Side-chain changes in a nanobody designed against a bacterial ribosome-associated protein

The target is a bacterial ribosome-associated protein, or possibly one domain of it: MDDVPIRDESIRLGQFLKLANLIDSGADAKGVIADGRVLVNGEVETRRGRQLRGGDVVAFDGRSARVAQSR

The starting binder is a nanobody (VHH), numbered sequentially along its chain: QVQLVESGGGLVQAGGSLRLSCAASGRTSDILRIGWFRQAPGKERESVAAIIVKSGRLHYADSVKGRFTISRDNSKNTVYLQMNSLKPEDTAVYYCAALVWLDRTTYLTEMYWGQGTQVTVSS

Predicted starting complex, target first:
Amino acid sequence: MDDVPIRDESIRLGQFLKLANLIDSGADAKGVIADGRVLVNGEVETRRGRQLRGGDVVAFDGRSARVAQSR
Amino acid sequence: QVQLVESGGGLVQAGGSLRLSCAASGRTSDILRIGWFRQAPGKERESVAAIIVKSGRLHYADSVKGRFTISRDNSKNTVYLQMNSLKPEDTAVYYCAALVWLDRTTYLTEMYWGQGTQVTVSS
Repeated sequence: MDDVPIRDESIRLGQFLKLANLIDSGADAKGVIADGRVLVNGEVETRRGRQLRGGDVVAFDGRSARVAQSR
Repeated sequence: QVQLVESGGGLVQAGGSLRLSCAASGRTSDILRIGWFRQAPGKERESVAAIIVKSGRLHYADSVKGRFTISRDNSKNTVYLQMNSLKPEDTAVYYCAALVWLDRTTYLTEMYWGQGTQVTVSS
């Protein structure tokens, strides 16, 4: 599981999925999240706007990434 | 490792109601999310309603809020979709689907699907 740094204090789940390459850059994050296939900290998350902070773990399709603060 | 069997689909007049059932068997204790998807001709499959098992939280697509209700029986092995005030645009194949843990330590999951049941709403 890779640590993926974010620029700000937090990032929205949909943005992080693309940033961490958990979905293809052209893929629709809204659909994947709404389908209930994305986990945040081991629980299904259906809100695309869920705010993630350092230490949060996102998983999709057998791949995972941890949010890291750049500061 | 999880089997899902749907029933209850059919033909119904607009404004009518149907109740879909999904019986789950196998490793049901590993289910994270169970619910319903639908796919209409020429459209992508979309989530309709789901139960997030750990929290008990319910999720509904905006297009069905207030008309559809997802529930489960006391055994938690059968999930229902009560569909009221049906519209022609609800016509689709409805699939029961469950997201299941394969390996909790690596966050590995898999979606299991039923065979689908046709719902046709005539005007």

All structures and outcomes described here are computed predictions, and none rests on a measured affinity.

The first design carries L32E, in CDR1, and is dropped because it is predicted to bind far worse than the starting nanobody, which serves as the reference. Binder Leu32 rests against target Leu39, whereas with glutamate the nanobody has no reliably modelled position on the target. The change probably costs a hydrophobic contact and leaves a negative charge with no favorable partner.

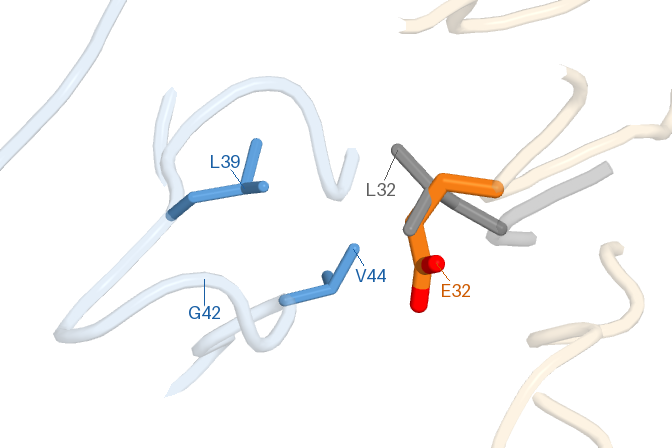
L32E beside target Leu39, Gly42 and Val44, with the old side chain in gray, the new one in orange and target residues in blue. Only one of the repeated predictions is pictured each time, with dashes for its possible hydrogen bonds; the text goes by what most predictions agree on, which may be fewer bonds.

The next change is L99V, in CDR3, and the computed verdict is that it destabilizes binding. Binder Leu99 only grazes target Gly36, Arg37, Leu39 and Val44, yet the valine design yields no dependable complex. Valine is shorter and branches next to the backbone, so it may lack reach or alter the loop, but such light contacts do not fully explain the loss.

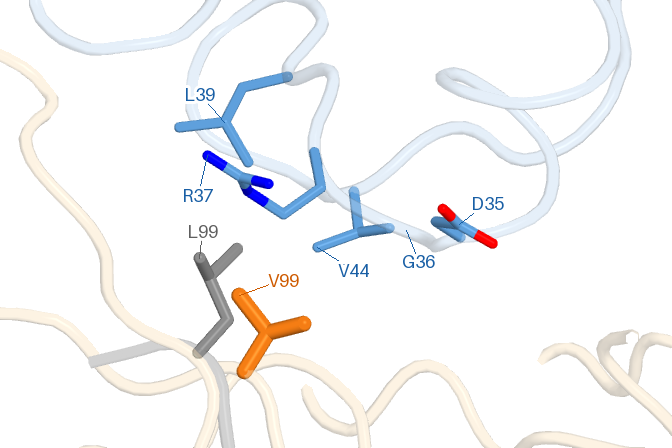
L99V with target Asp35, Gly36, Arg37, Leu39 and Val44.

Y107L, also in CDR3, has essentially no expected effect on affinity. Binder Tyr107 lies against target Val57 and Ala59, and leucine keeps only the Val57 contact. Elsewhere, binder Arg33 and Phe37 come to touch target Arg37, which also brings the two positive arginines close. A sizeable aliphatic side chain appears able to stand in for the ring here. With nothing gained, the reference keeps Tyr107.

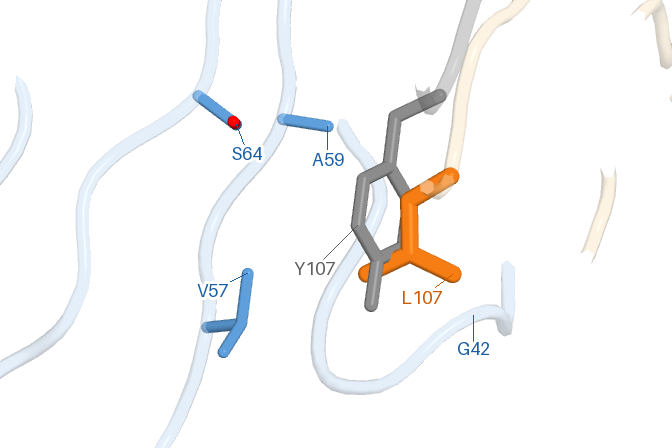
Y107L with target Gly42, Val57, Ala59 and Ser64.

For R57Q, in CDR2, predicted binding to the target is higher, and this design becomes the reference. Binder Arg57 has no lasting contact with the target, whereas Gln57 sits against target Thr46 and forms a hydrogen bond with it. A neutral amide can both donate and accept hydrogen bonds, which suits a threonine partner. Binder Arg33 and Phe37 again close in on target Arg37, but they also do so with Y107L to no net benefit, so the Thr46 interaction is the likelier source of the gain.

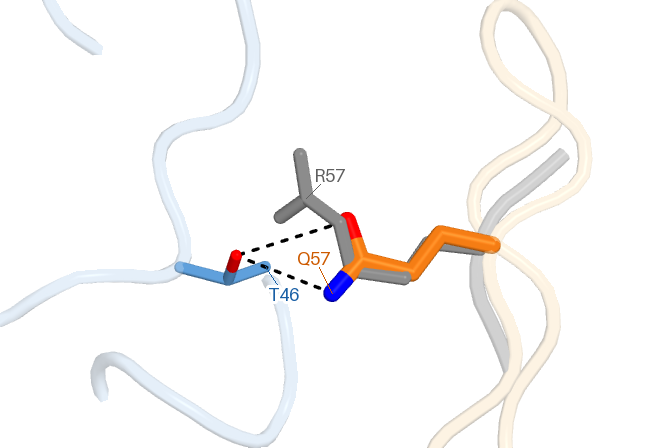
R57Q with target Thr46, the earlier binder superimposed on the new pose.

K54S, in the same loop, leaves the modelled hold on the target much looser than that of the reference. Binder Lys54 lies along target Glu43 and forms a salt bridge with it, while serine offers only a hydrogen bond. Binder Phe37 also loses contact with target Arg37, binder Ile52 loses target Thr46, and the charge of binder Arg33 moves away from that of target Arg37. The result suggests that Glu43 needs a positive partner, for which a neutral hydrogen bond is a poor substitute.

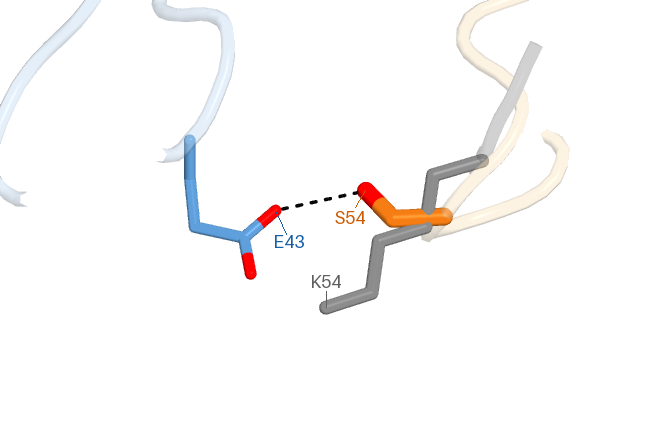
K54S with target Glu43.

The K54Y design is predicted to bind far worse and is discarded. Tyrosine cannot reproduce the salt bridge from binder Lys54 to target Glu43, and no trustworthy arrangement of the two proteins emerges. Since both a small and a large neutral side chain fail in this reference, the missing charge is a more plausible cause than size.

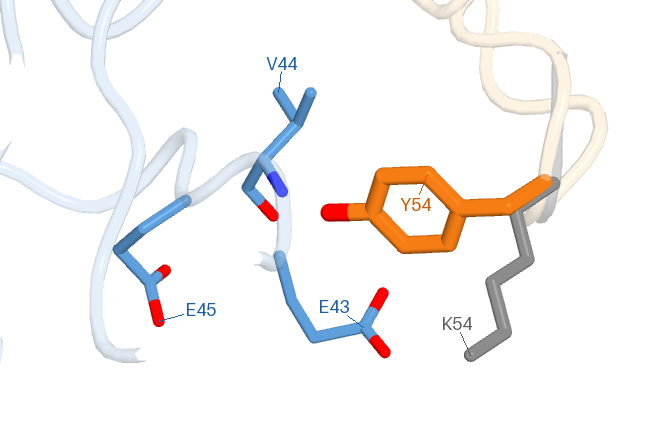
K54Y superimposed on the earlier design's pose, with target Glu43, Val44 and Glu45.

The change R33Q, in CDR1, is computed to be strongly destabilizing for binding. In the reference, binder Arg33 forms a salt bridge with target Asp35, hydrogen-bonds to its backbone and lies across target Asp35, Gly36 and Arg37. With glutamine, the placement of the nanobody becomes uncertain. Removing the like-charge approach to target Arg37 might seem helpful, but the interactions with Asp35 appear to be worth much more.

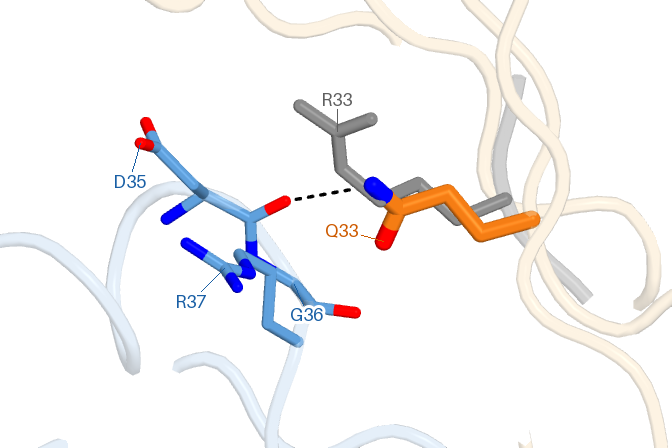
R33Q with target Asp35, Gly36 and Arg37.

The expected effect of E110S, in CDR3, on affinity is beneficial, and the change joins R57Q in the reference. Neither glutamate nor serine at binder position 110 touches the target consistently, so the contacts do not explain the gain. Removing a negative charge may ease the approach to a surface bearing target Asp35 and Glu43, or may alter the shape of the loop, but both ideas are conjecture.

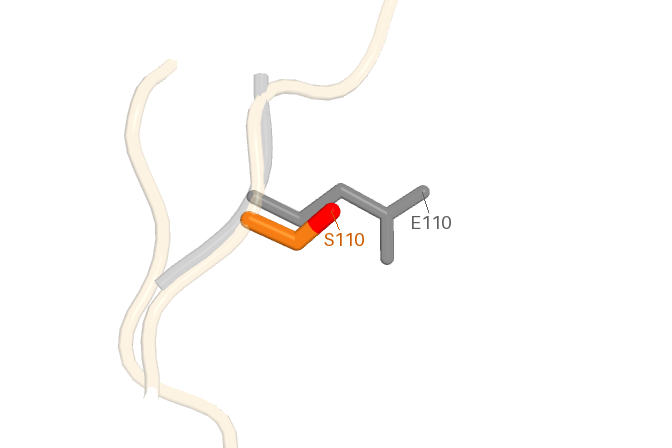
E110S, with no target residue near enough to be drawn.

For R33E, predicted binding is far lower than that of the updated reference. The salt bridge and backbone hydrogen bond from binder Arg33 to target Asp35 give way to a model with no well-defined binding mode. Glutamate could in principle attract target Arg37, but it would also face the negative charge of Asp35, and nothing suggests that the trade pays off.

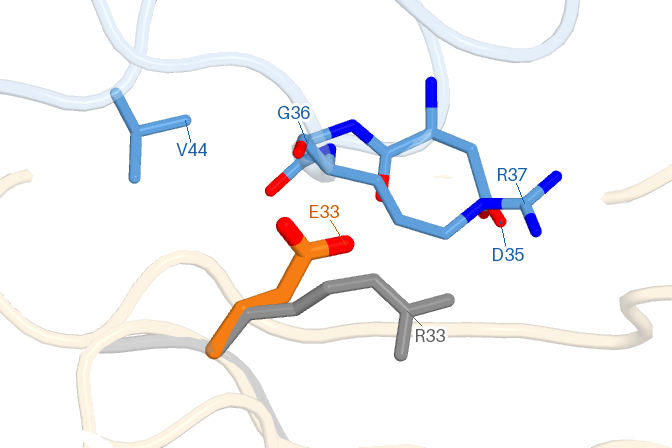
R33E superimposed on the earlier design's pose, with target Asp35, Gly36, Arg37 and Val44.

R33M leaves the predicted grip on the target much looser, and no reliable complex is obtained. Methionine is long and flexible, and could imitate the way binder Arg33 lies over target Gly36 and Arg37. It cannot supply the charge or donate the hydrogen bond to target Asp35, so nonpolar contact alone seems insufficient at this position.

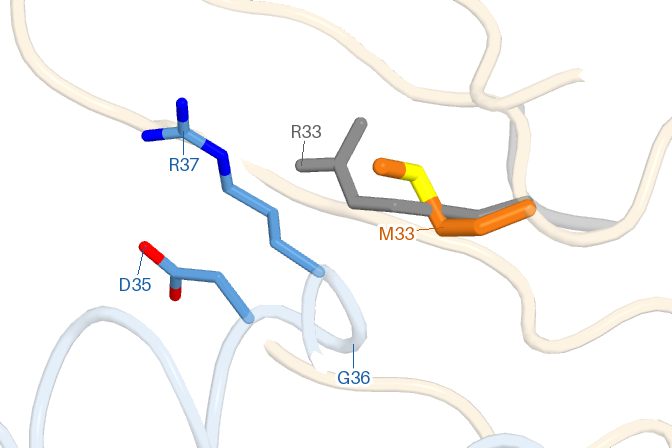
R33M with target Asp35, Gly36 and Arg37.

The L32T design is dropped, with far worse predicted binding. Binder Leu32 still touches target Leu39 in the reference, whereas the threonine design cannot be placed with any certainty. Threonine is shorter and more polar, and like glutamate it probably gives up the leucine contact without providing another interaction in return.

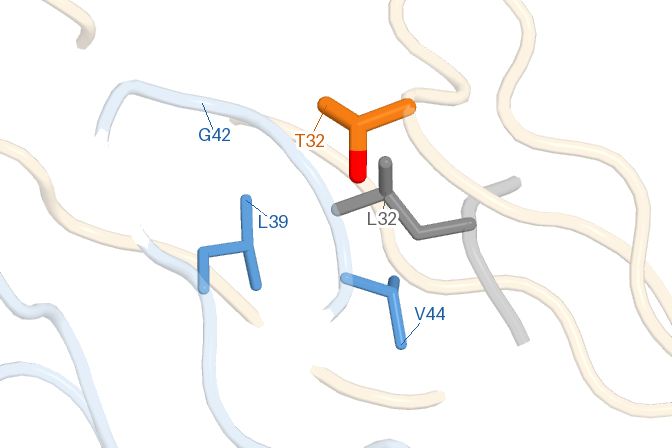
L32T with target Leu39, Gly42 and Val44.

For the change R33K, the computed verdict is a large destabilization of binding. Lysine preserves the positive charge of binder Arg33, yet it too gives no dependable complex. Together with the glutamine, glutamate and methionine results, this points to a need for arginine itself, whose longer reach and flat guanidinium group probably help it engage both the side chain and the backbone of target Asp35.

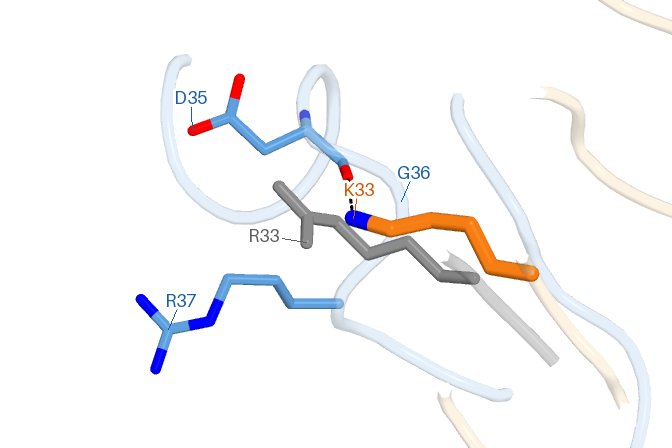
R33K with target Asp35, Gly36 and Arg37.

L32R has a beneficial effect on predicted affinity and is carried forward with R57Q and E110S. In place of the leucine contact with target Leu39, binder Arg32 forms a hydrogen bond to the backbone of target Gly42 and a salt bridge with target Glu43. The contacts of CDR3 shift as well. Binder Leu99 now settles against target Leu39, while binder Trp101, Tyr107 and Leu108 lose touch with target Leu39, Gly42 and Gly62, respectively.

Binder position 32 therefore need not be hydrophobic. Unlike glutamate or threonine, arginine appears to have the length and charge to replace the lost contact with favorable polar ones.

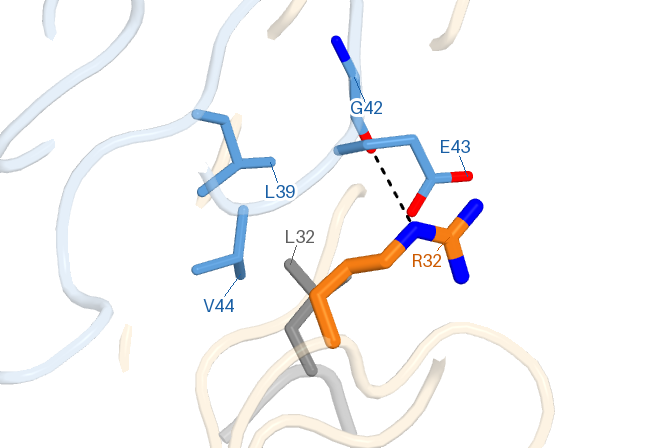
L32R with target Leu39, Gly42, Glu43 and Val44.

For Y107S, modelled binding is much lower. Binder Tyr107 rests on target Asn41 and Val57 in the current reference, and with serine the nanobody finds no convincing position. Since leucine is tolerated in the starting design, the likely requirement is enough nonpolar bulk to cover the patch around target Val57, which a small hydroxyl side chain cannot provide.

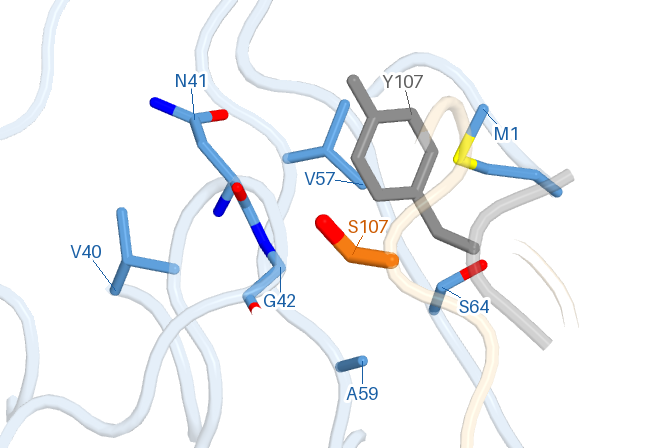
Y107S superimposed on the earlier design's pose, with target residues including Asn41, Gly42, Val57 and Ala59.

K54S and W101L, made together, leave the predicted hold on the target tighter, and both enter the reference. Binder Ser54 gives up the lysine's salt bridge and only brushes target Glu43. In CDR3, Leu101 keeps the contact that Trp101 makes with target Gly42, and binder Tyr107 regains its own contact with that glycine.

The contrast with the earlier K54S design suggests that context matters: binder Arg32 now pairs with target Glu43 and may make the lysine dispensable. The smaller Leu101 may also let CDR3 fit more closely. Neither change is tested alone in this background, so the gain can be assigned only to the pair.

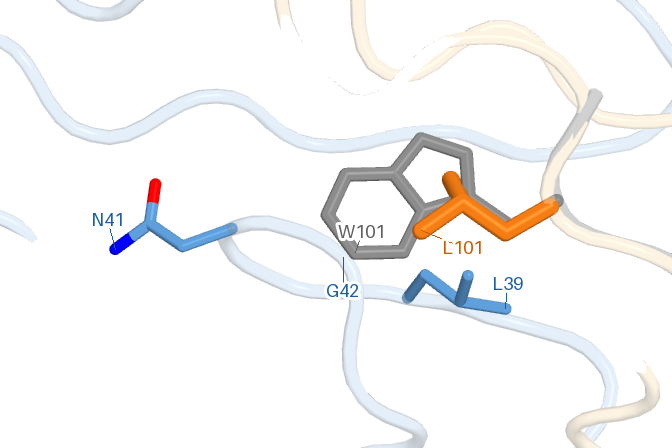
W101L with target Leu39, Asn41 and Gly42.

The H59Q design, altered in CDR2, is predicted to bind far worse and is set aside. Binder His59 lies against target Ala34 and Asp35 and hydrogen-bonds to Asp35, whereas glutamine bonds to the backbone of Ala34 instead. Binder Arg33 also loses its salt bridge with target Asp35 and draws away from target Arg37. The histidine may thus help to hold Asp35 where Arg33 can reach it, so that replacing it disturbs more than its own contacts.

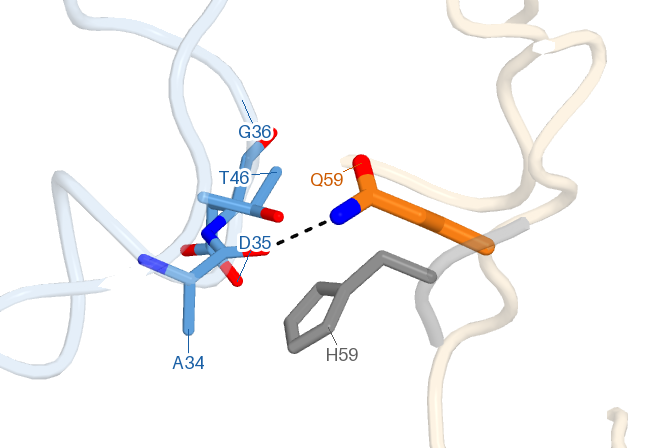
H59Q with target Ala34, Asp35, Gly36 and Thr46.

The changes L99E and T109Q, combined in CDR3, are computed to destabilize binding, and neither is kept. Binder Glu99 touches target Arg37 and Leu39 as the leucine does, and binder Gln109 retains the threonine's contact with target Leu39 while adding target Ala59. Elsewhere, binder Gln57 loses its hydrogen bond to target Thr46, and the charges of binder Arg33 and target Arg37 separate. A carboxylate beside Leu39, with no salt bridge to Arg37, could be costly, as could the lost hydrogen bond, but the effects of the two changes cannot be told apart.

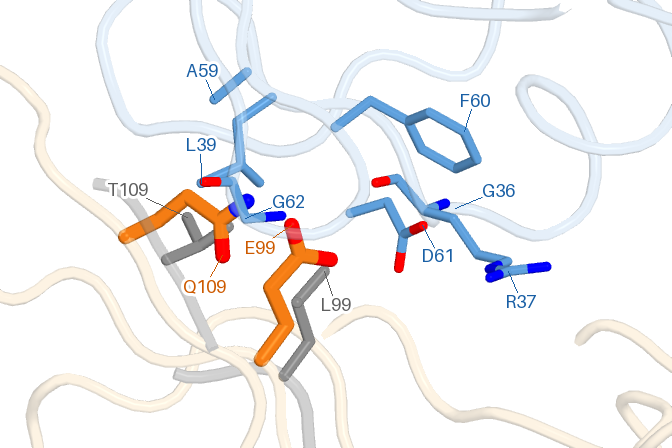
L99E and T109Q with target residues including Gly36, Arg37, Leu39 and Ala59.

The best design overall carries L32R, K54S, R57Q, W101L and E110S. It is predicted to bind far better than the starting nanobody, and its interface is modelled with confidence. Its sequence is: QVQLVESGGGLVQAGGSLRLSCAASGRTSDIRRIGWFRQAPGKERESVAAIIVSSGQLHYADSVKGRFTISRDNSKNTVYLQMNSLKPEDTAVYYCAALVLLDRTTYLTSMYWGQGTQVTVSS

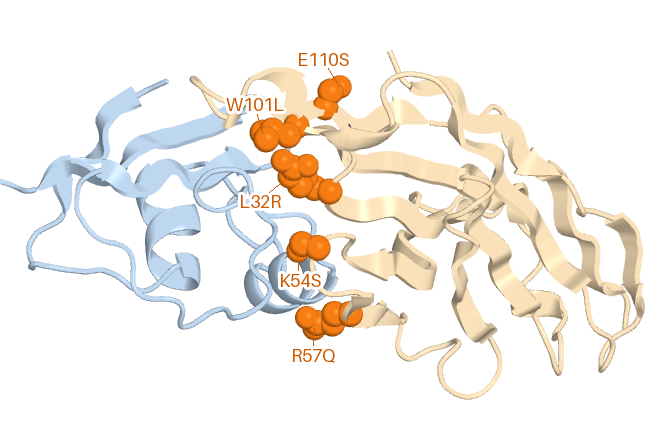
The whole final complex, with the target in pale blue, the binder in pale orange and the side chains that differ from the start as orange spheres.

Against this target, the predictions favor a binder that gives a positive partner to both target Asp35 and target Glu43. At Asp35 they favor arginine at binder position 33, despite the nearby target Arg37, supported by histidine at 59. Binder Ser47, in the framework, adds a hydrogen bond there, although its importance is untested. At Glu43 they favor arginine at binder position 32, which also reaches the backbone of target Gly42. With that arginine present, serine at 54 and leucine at 101 are favorable as a pair. Glutamine at binder position 57 suits target Thr46, and serine is preferred to glutamate at 110 for reasons that remain unclear.

Beside these polar anchors, the predictions favor nonpolar cover: leucine at binder position 99 over target Arg37 and Leu39, and a bulky side chain such as tyrosine at 107 over target Val57. Binder Thr109 on target Leu39 and binder Ile52 on target Val44 complete the modelled interface, though neither is varied alone. The predictions argue against replacing binder Arg33, even with lysine, against glutamine at 59, and against glutamate or threonine at 32. They also disfavor valine at 99, serine at 107, the combination of L99E and T109Q, and removing binder Lys54 while target Glu43 has no other positive partner.